The target is a putative guanine nucleotide exchange factor from fleas (Pulicidae), possibly a single domain of the full protein.

Target sequence: MSDTEEVQPLAKTNDASVLCTFCKSIFLQPRMAGGFVTNPTELPLMVQKFTEDTVIEQEYLRHFWSVNTLYDFENMGFTNTVRGIKYLVCADCEMGPVGYYDLSTKIAYIALKRIADN

Starting design, a 63-residue minibinder: QLTLAELFARRSGQDSLTNRELVAEFRRENGIPPPKSGLKGLRVASMSRAERKAFYEWLFARD

Computed backbone of the complex, before any changes:
Amino acid sequence: MSDTEEVQPLAKTNDASVLCTFCKSIFLQPRMAGGFVTNPTELPLMVQKFTEDTVIEQEYLRHFWSVNTLYDFENMGFTNTVRGIKYLVCADCEMGPVGYYDLSTKIAYIALKRIADN
Amino acid sequence: QLTLAELFARRSGQDSLTNRELVAEFRRENGIPPPKSGLKGLRVASMSRAERKAFYEWLFARD
């Protein structure tokens, strides 16, 4: 029962399109994810309580689609590099982060809790 | 309310550009005339796969 808050997918790739939860634009077509990864990671909250300029609130997330080829994303934007990673944001509505890109491995990870499917 | 990109740019002292503004800059640097529709027509989602590859390579090289 350790992962009751996140549902693990039955397959190693996405069966449905991966969508922005805010504007519903498509990040990935079906079956474009390279794999399913469990890698507990802090990720900034998509909605910040902006009370201090120096504090960005974080959330631990566990389950990600991995994407080995960035241009398989149809509508992804990227932040400037922060400590060896870039955060993923919707290129249409700018909402995010929905995941991160690791510059050392060149693999992008999109969080299952931060996306919608159709 | 600030996007994550705006927050990080503010902390680093860098200018914050939206993704449409970045696409516009990419097109300008590659000699592509601006579209008549302005920024609204400059979606990453409207790029071909080859264009996205070139755009992301350009974007990452700026960093």

The site ran across target strands bearing F78, Y87 and Y101, a helix presenting L70, Y71 and D72, and loops offering both nonpolar side chains (I56, V82, A91) and acidic ones (D92, E94). In the starting design, binder helix 1 lay against target I56, T79 and Y87, helix 2 met A91, D92 and E94, and helix 3 covered L70, Y71 and F78.

All structures were computed, and each outcome was inferred from a prediction model's score for the interface, with nothing measured. Edits always refer to the binder, and each mutant was compared with the reference, the best design up to that point.

## Mutant 1: L7F+F8I

L7F+F8I, in helix 1, outperformed the starting design in silico and became the reference. Binder L7 had only grazed target Q48, whereas F7 rested against F50, T51, T54 and I56. Binder I8 kept its predecessor's contacts with target T79, V82 and Y87, trading I56 for N80. Binder L2 also gained a backbone hydrogen bond with target F50, and binder R10 a salt bridge with target E52. Moving the aromatic ring along the helix probably engaged this loop better, though neither edit was tested alone.

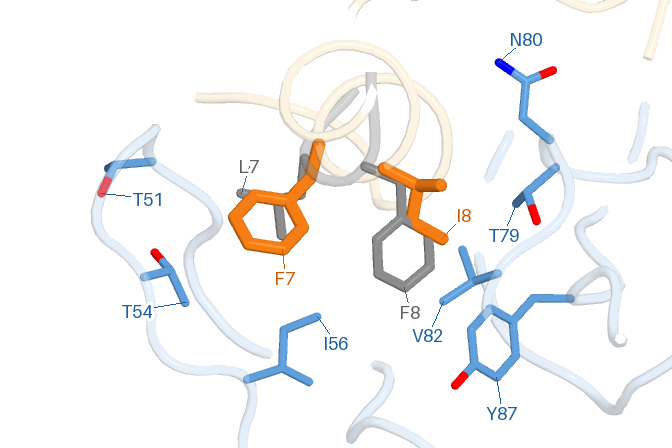
F8I+L7F near target T51, T54, I56, V82 and Y87, with old side chains gray, new ones orange and target residues blue. Only one of the repeated predictions is pictured each time, with dashes for its possible hydrogen bonds; the discussion ignores those that don't recur across predictions.

## Mutant 2: T18S+K53E

With T18S+K53E, predicted affinity was lower. Binder loop position 18 remained in marginal contact with target E94. In helix 3, E53 lay against target Y71 as lysine had, but binder R52 lost its packing against that ring. Reversing a charge near acidic target D72 and E74 may have been unfavorable.

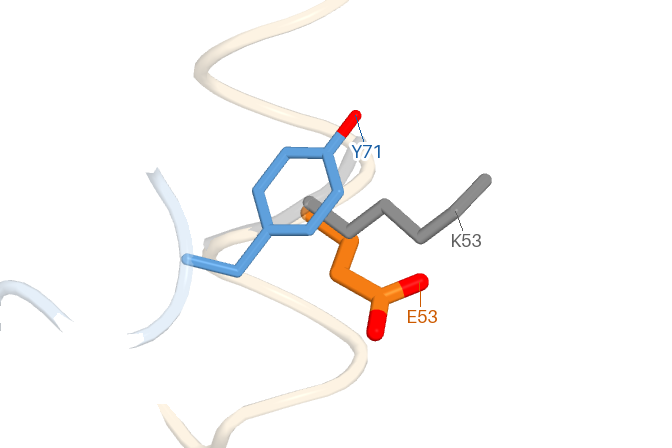
K53E beside target Y71.

## Mutant 3: L4N+F60N

L4N+F60N was expected to reduce affinity. In helix 1, L4 had nestled against target F50, Y87 and P97; asparagine instead hydrogen-bonded to L45, M46 and Q48. In helix 3, F60 had covered target L70, F78, K86 and Y101, a patch that asparagine hardly reached. The new polar contacts apparently could not make up for the nonpolar packing lost from both helices.

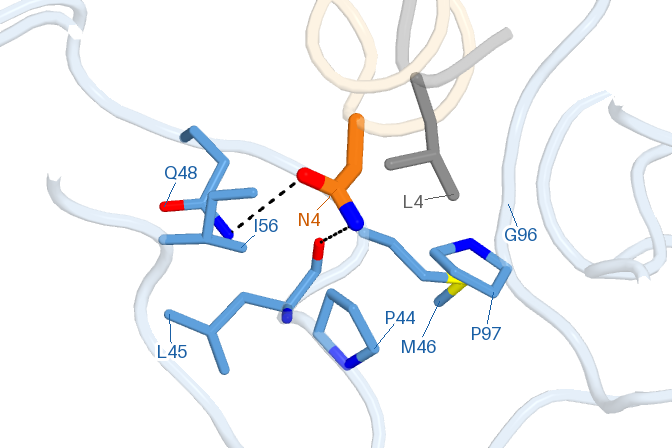
L4N among target L45, M46, Q48 and P97.

## Mutant 4: R52Q+K53Y

The helix 3 pair R52Q+K53Y was inferior by the score. Binder R52 had hydrogen-bonded to the backbone of target Y71 and F73, while the shorter glutamine bonded to that of E74. Binder Y53 preserved the contact with target Y71, but binder R49 lost its salt bridge to target D72. Removing two positive charges beside an acidic surface may have contributed.

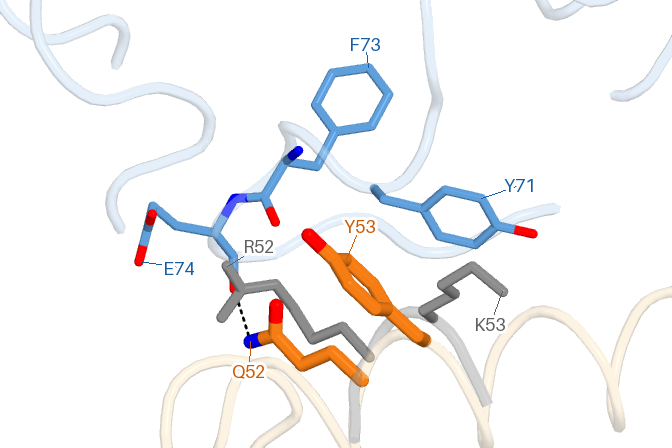
R52Q+K53Y facing target Y71, F73 and E74.

## Mutant 5: L4R+R49G

Following L4R+R49G, predicted binding was weaker. Binder R4 left leucine's partners, target F50, Y87 and P97, for L45, M46, Q48 and G96. In helix 3, G49 gave up both the packing against target Y71 and the salt bridge to D72, and glycine also tends to destabilize helices. Either edit could account for the decline.

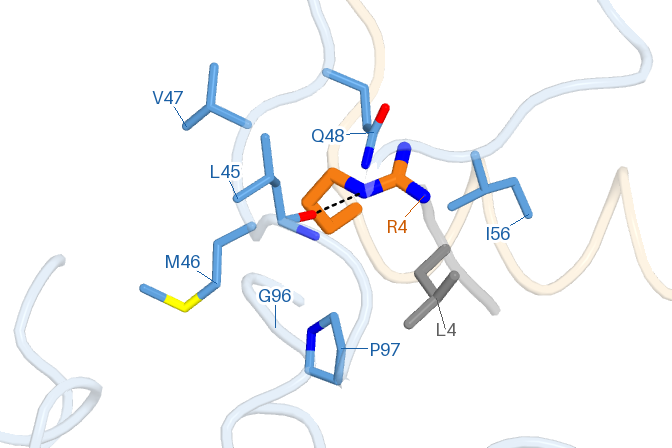
L4R near target L45, M46, Q48 and G96.

## Mutant 6: F7N+I8T

F7N+I8T underperformed the reference in silico. Binder N7 only brushed target I56, and binder T8 scarcely reached target V82. Contacts from binder L2 and L4 to target F50 also disappeared, suggesting that this face of helix 1 needed nonpolar bulk to stay seated.

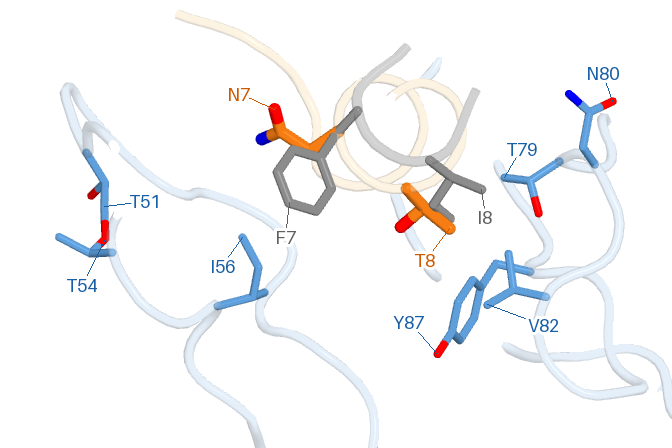
F7N+I8T opposite target T54, I56, T79, V82 and Y87.

## Mutant 7: Y56L+F60Y

Y56L+F60Y was far inferior by the score. In the reference, these helix 3 rings shared target L70 and F78, and binder Y56 hydrogen-bonded to the backbone of target M76. The mutant could not be placed reliably on the target, so its contacts offered no explanation, although disruption of this aromatic pair is plausible.

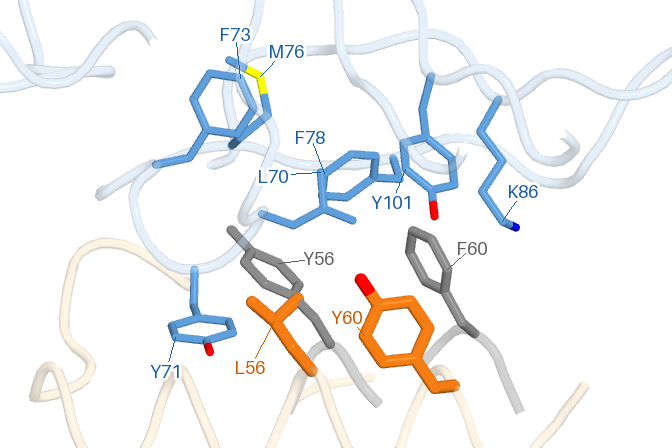
F60Y+Y56L, laid onto the reference pose, with target L70, Y71, M76, F78 and Y101.

## Mutant 8: S12Q+N19W

For S12Q+N19W, predicted affinity was higher, and both edits entered the reference. In helix 1, S12 had made no lasting contact, whereas the longer glutamine hydrogen-bonded to target N80 and the backbone of T81. In helix 2, W19 retained asparagine's contacts with target A91 and E94 and extended over G77, F78 and V89. One edit thus reached a polar loop and the other covered nonpolar strand surface; both may have helped.

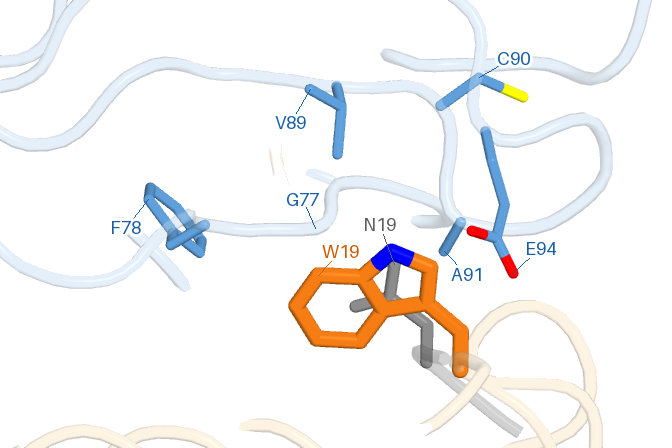
N19W against target G77, F78, V89, A91 and E94.

## Mutant 9: R43K+Y56L

R43K+Y56L gave weaker predicted binding. Binder loop residue K43 preserved the salt bridge to target D92, although binder R20 lost its own. Binder L56 still touched target L70, Y71 and F78 but could not hydrogen-bond to the M76 backbone, suggesting that nonpolar contact alone did not replace tyrosine.

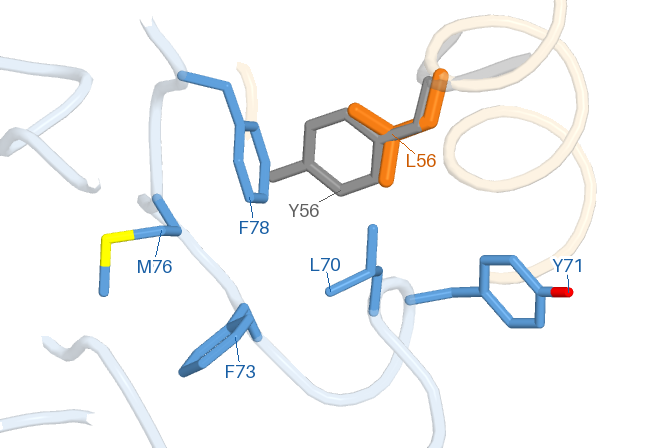
Y56L beside target L70, Y71, M76 and F78.

## Mutant 10: A5L+R52E

A5L+R52E left predicted affinity about the same and was not adopted. In helix 1, L5 reached target F78, T79 and V89, where alanine had made almost no contact. Binder E52 lay against target Y71 but lost arginine's hydrogen bonds to the target backbone. A gain may have offset a loss, or both effects may have been small.

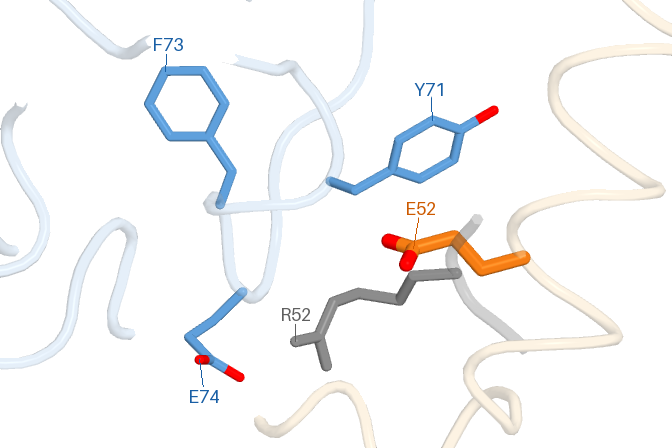
R52E near target Y71, F73 and E74.

## Mutant 11: L2M+A45L

The loop edits L2M+A45L were comparable to the reference by the score and were not kept. Binder M2 stayed against target F50 but lost the backbone hydrogen bond, while binder L45 added target E74 to its contact with N75. These modest changes brought no evident net benefit.

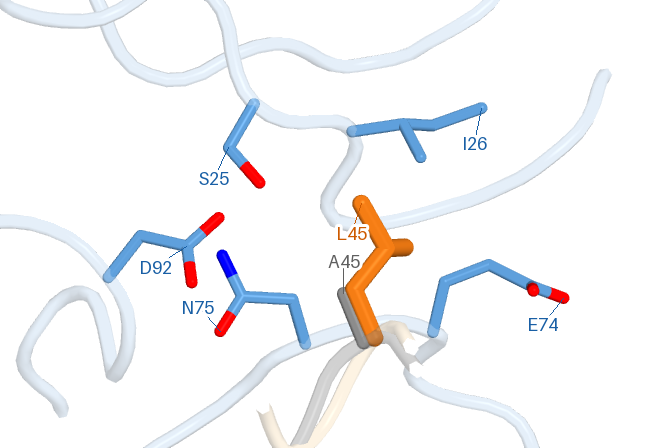
A45L near target S25, E74, N75 and D92.

## Mutant 12: R11K+T18I

R11K+T18I underperformed in silico. In helix 1, R11 had hydrogen-bonded to the backbone of target T54, whereas lysine found no steady partner. Binder I18 gained a backbone hydrogen bond to target E94, but binder L2 and L4 lost interactions with target F50. This wider change near the binder's N-terminus may have mattered more than the T54 bond.

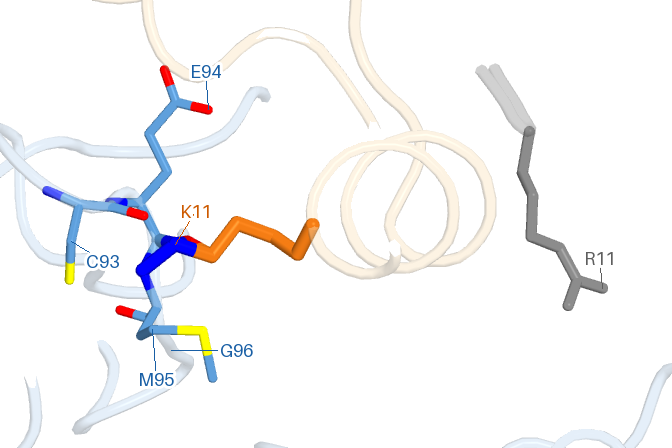
R11K, with the old binder laid onto the new pose and target C93, E94, M95 and G96 drawn.

## Mutant 13: Q14K+T18S

Q14K+T18S was expected to enhance affinity, and both loop edits were carried forward. The contacts did not explain why: binder K14 lost glutamine's hydrogen bond to target N80, binder S18 merely skimmed target E94, and helix 1 lost contacts with target T51 and T54. Added positive charge might have suited the acidic target. T18S had also appeared in the underperforming mutant 2, so its contribution remained unclear.

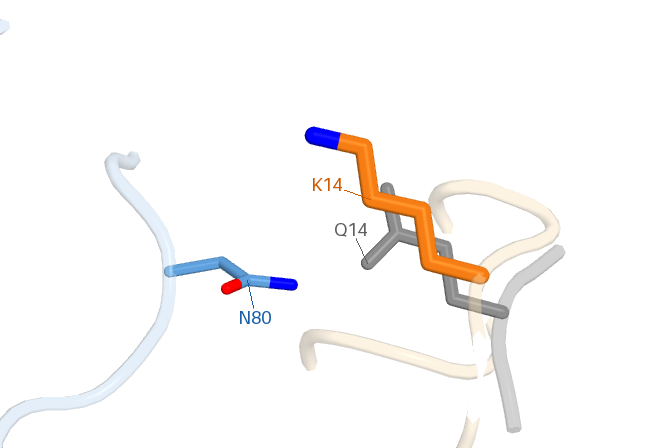
Q14K beside target N80.

## Mutant 14: L2Q+Y56F

With L2Q+Y56F, predicted binding was far weaker. Binder Q2 lost the backbone pairing with target F50 and hovered near M46, V47 and Q48. Binder F56 kept the ring's contacts with target L70, Y71 and F78 but lacked the hydroxyl that had bonded to the M76 backbone. Losing hydrogen bonds at two separate parts of the interface may explain the size of the drop.

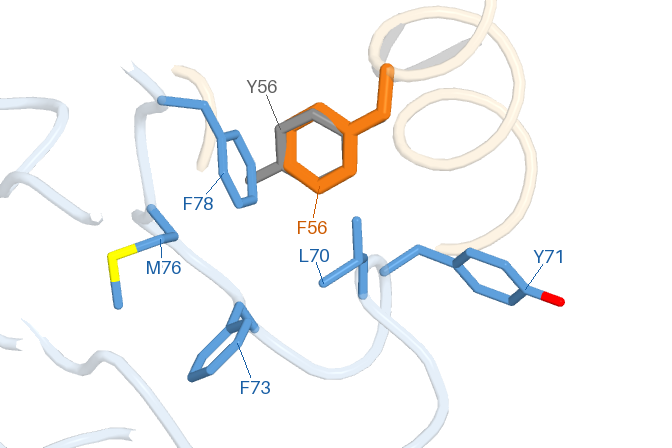
Y56F among target L70, Y71, M76 and F78.

## Mutant 15: R10E+Y56F

R10E+Y56F greatly underperformed in silico and yielded no dependable pose from which to read contacts. Binder R10, in helix 1, had formed a salt bridge with target E52, which glutamate would be expected to repel. The missing hydroxyl at binder position 56 was again a suspect.

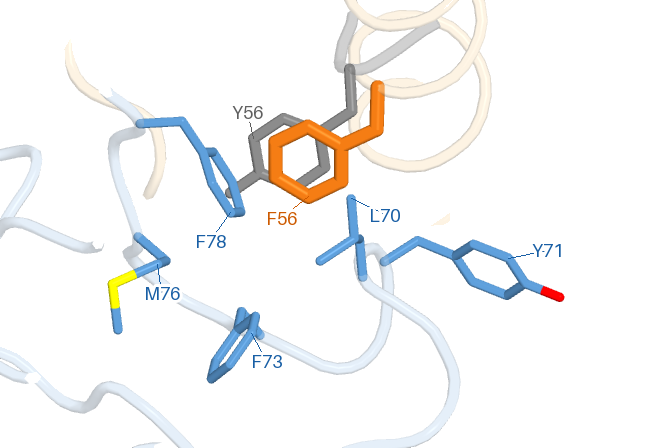
Y56F with target L70, Y71, F73, M76 and F78.

## Mutant 16: R52Y+D63Q

For R52Y+D63Q, predicted affinity was much lower. Binder Y52 still contacted target F73 and E74 and hydrogen-bonded to the target backbone, but nearby binder R49 lost its hold on target Y71 and D72. At the binder's C-terminus, Q63 gave up aspartate's hydrogen bonds to target T81 and exchanged the K86 salt bridge for a hydrogen bond. The lost charge pairs may have outweighed the new contacts.

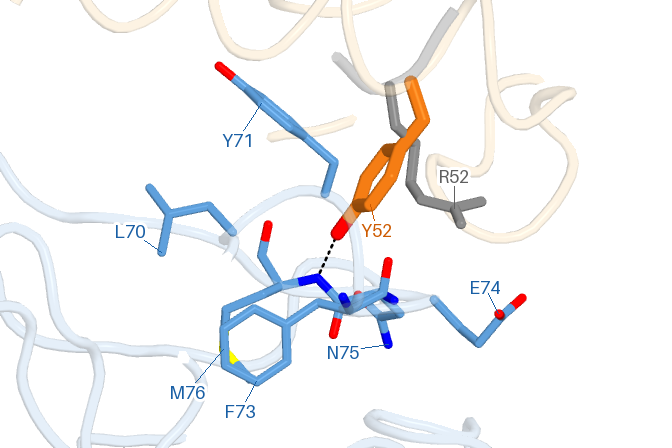
R52Y against target Y71, F73, E74 and M76.

## Mutant 17: L2Y+L4A

L2Y+L4A was inferior by the score. The backbone of binder Y2 paired with target Q48 instead of F50. Binder A4 kept target P97 and picked up P44 and M46, but lost F50 and Y87. Binder F7 also left target F50, suggesting that helix 1 had shifted to a less favorable position.

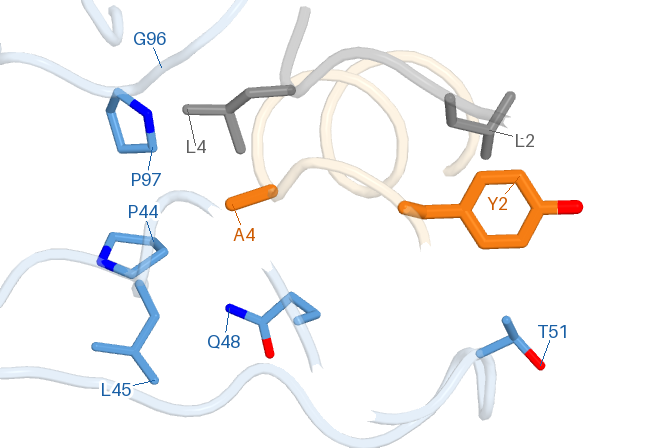
L4A+L2Y, with the old binder laid onto the new pose, near target P44, Q48 and P97.

## The resulting design

The best design was mutant 13, carrying L7F+F8I+S12Q+Q14K+T18S+N19W. It far outperformed the starting design in silico, and its interface was predicted with confidence.

Final sequence: QLTLAEFIARRQGKDSLSWRELVAEFRRENGIPPPKSGLKGLRVASMSRAERKAFYEWLFARD

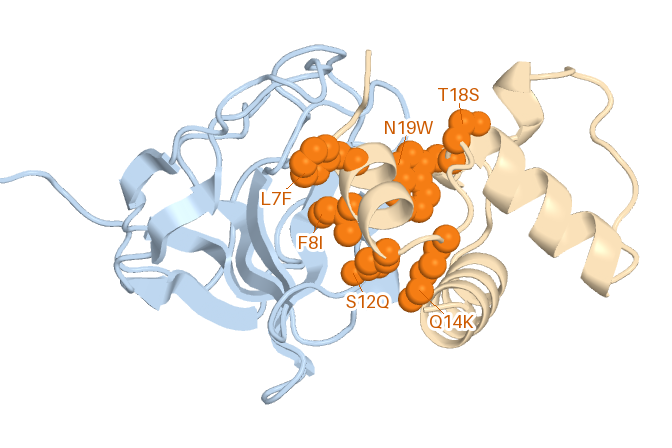
The final complex, with the target pale blue, the binder pale orange and side chains that differ from the start as orange spheres.

## What the predictions favored

Because edits came in pairs, preferences at single positions are inferences. On helix 1, the predictions favored a nonpolar face: binder L4 against target F50, Y87 and P97, binder F7 against target F50 and I56, and binder I8 against target T79, V82 and Y87. They also favored a large aromatic at binder position 19, spanning target F78, V89 and A91, together with a glutamine at position 12 that reached target N80 and T81.

On helix 3, they favored binder Y56 and F60 over target L70 and F78. Every mutant that replaced Y56 had lower predicted affinity, even with phenylalanine, pointing to the hydrogen bond between its hydroxyl and the target M76 backbone. Around this core, the best design kept the backbone of binder L2 paired with target F50, and matched binder R10, R43, R49 and D63 with target E52, D92, D72 and K86, respectively. The case for binder R52 was less firm, since glutamate was tolerated alongside A5L.

The predictions argued against small or polar side chains at binder positions 4, 7, 8 and 60, against removing the Y56 hydroxyl, and against breaking the peripheral salt bridges. New hydrogen bonds did not rescue the mutants that gave up the nonpolar packing of binder L4.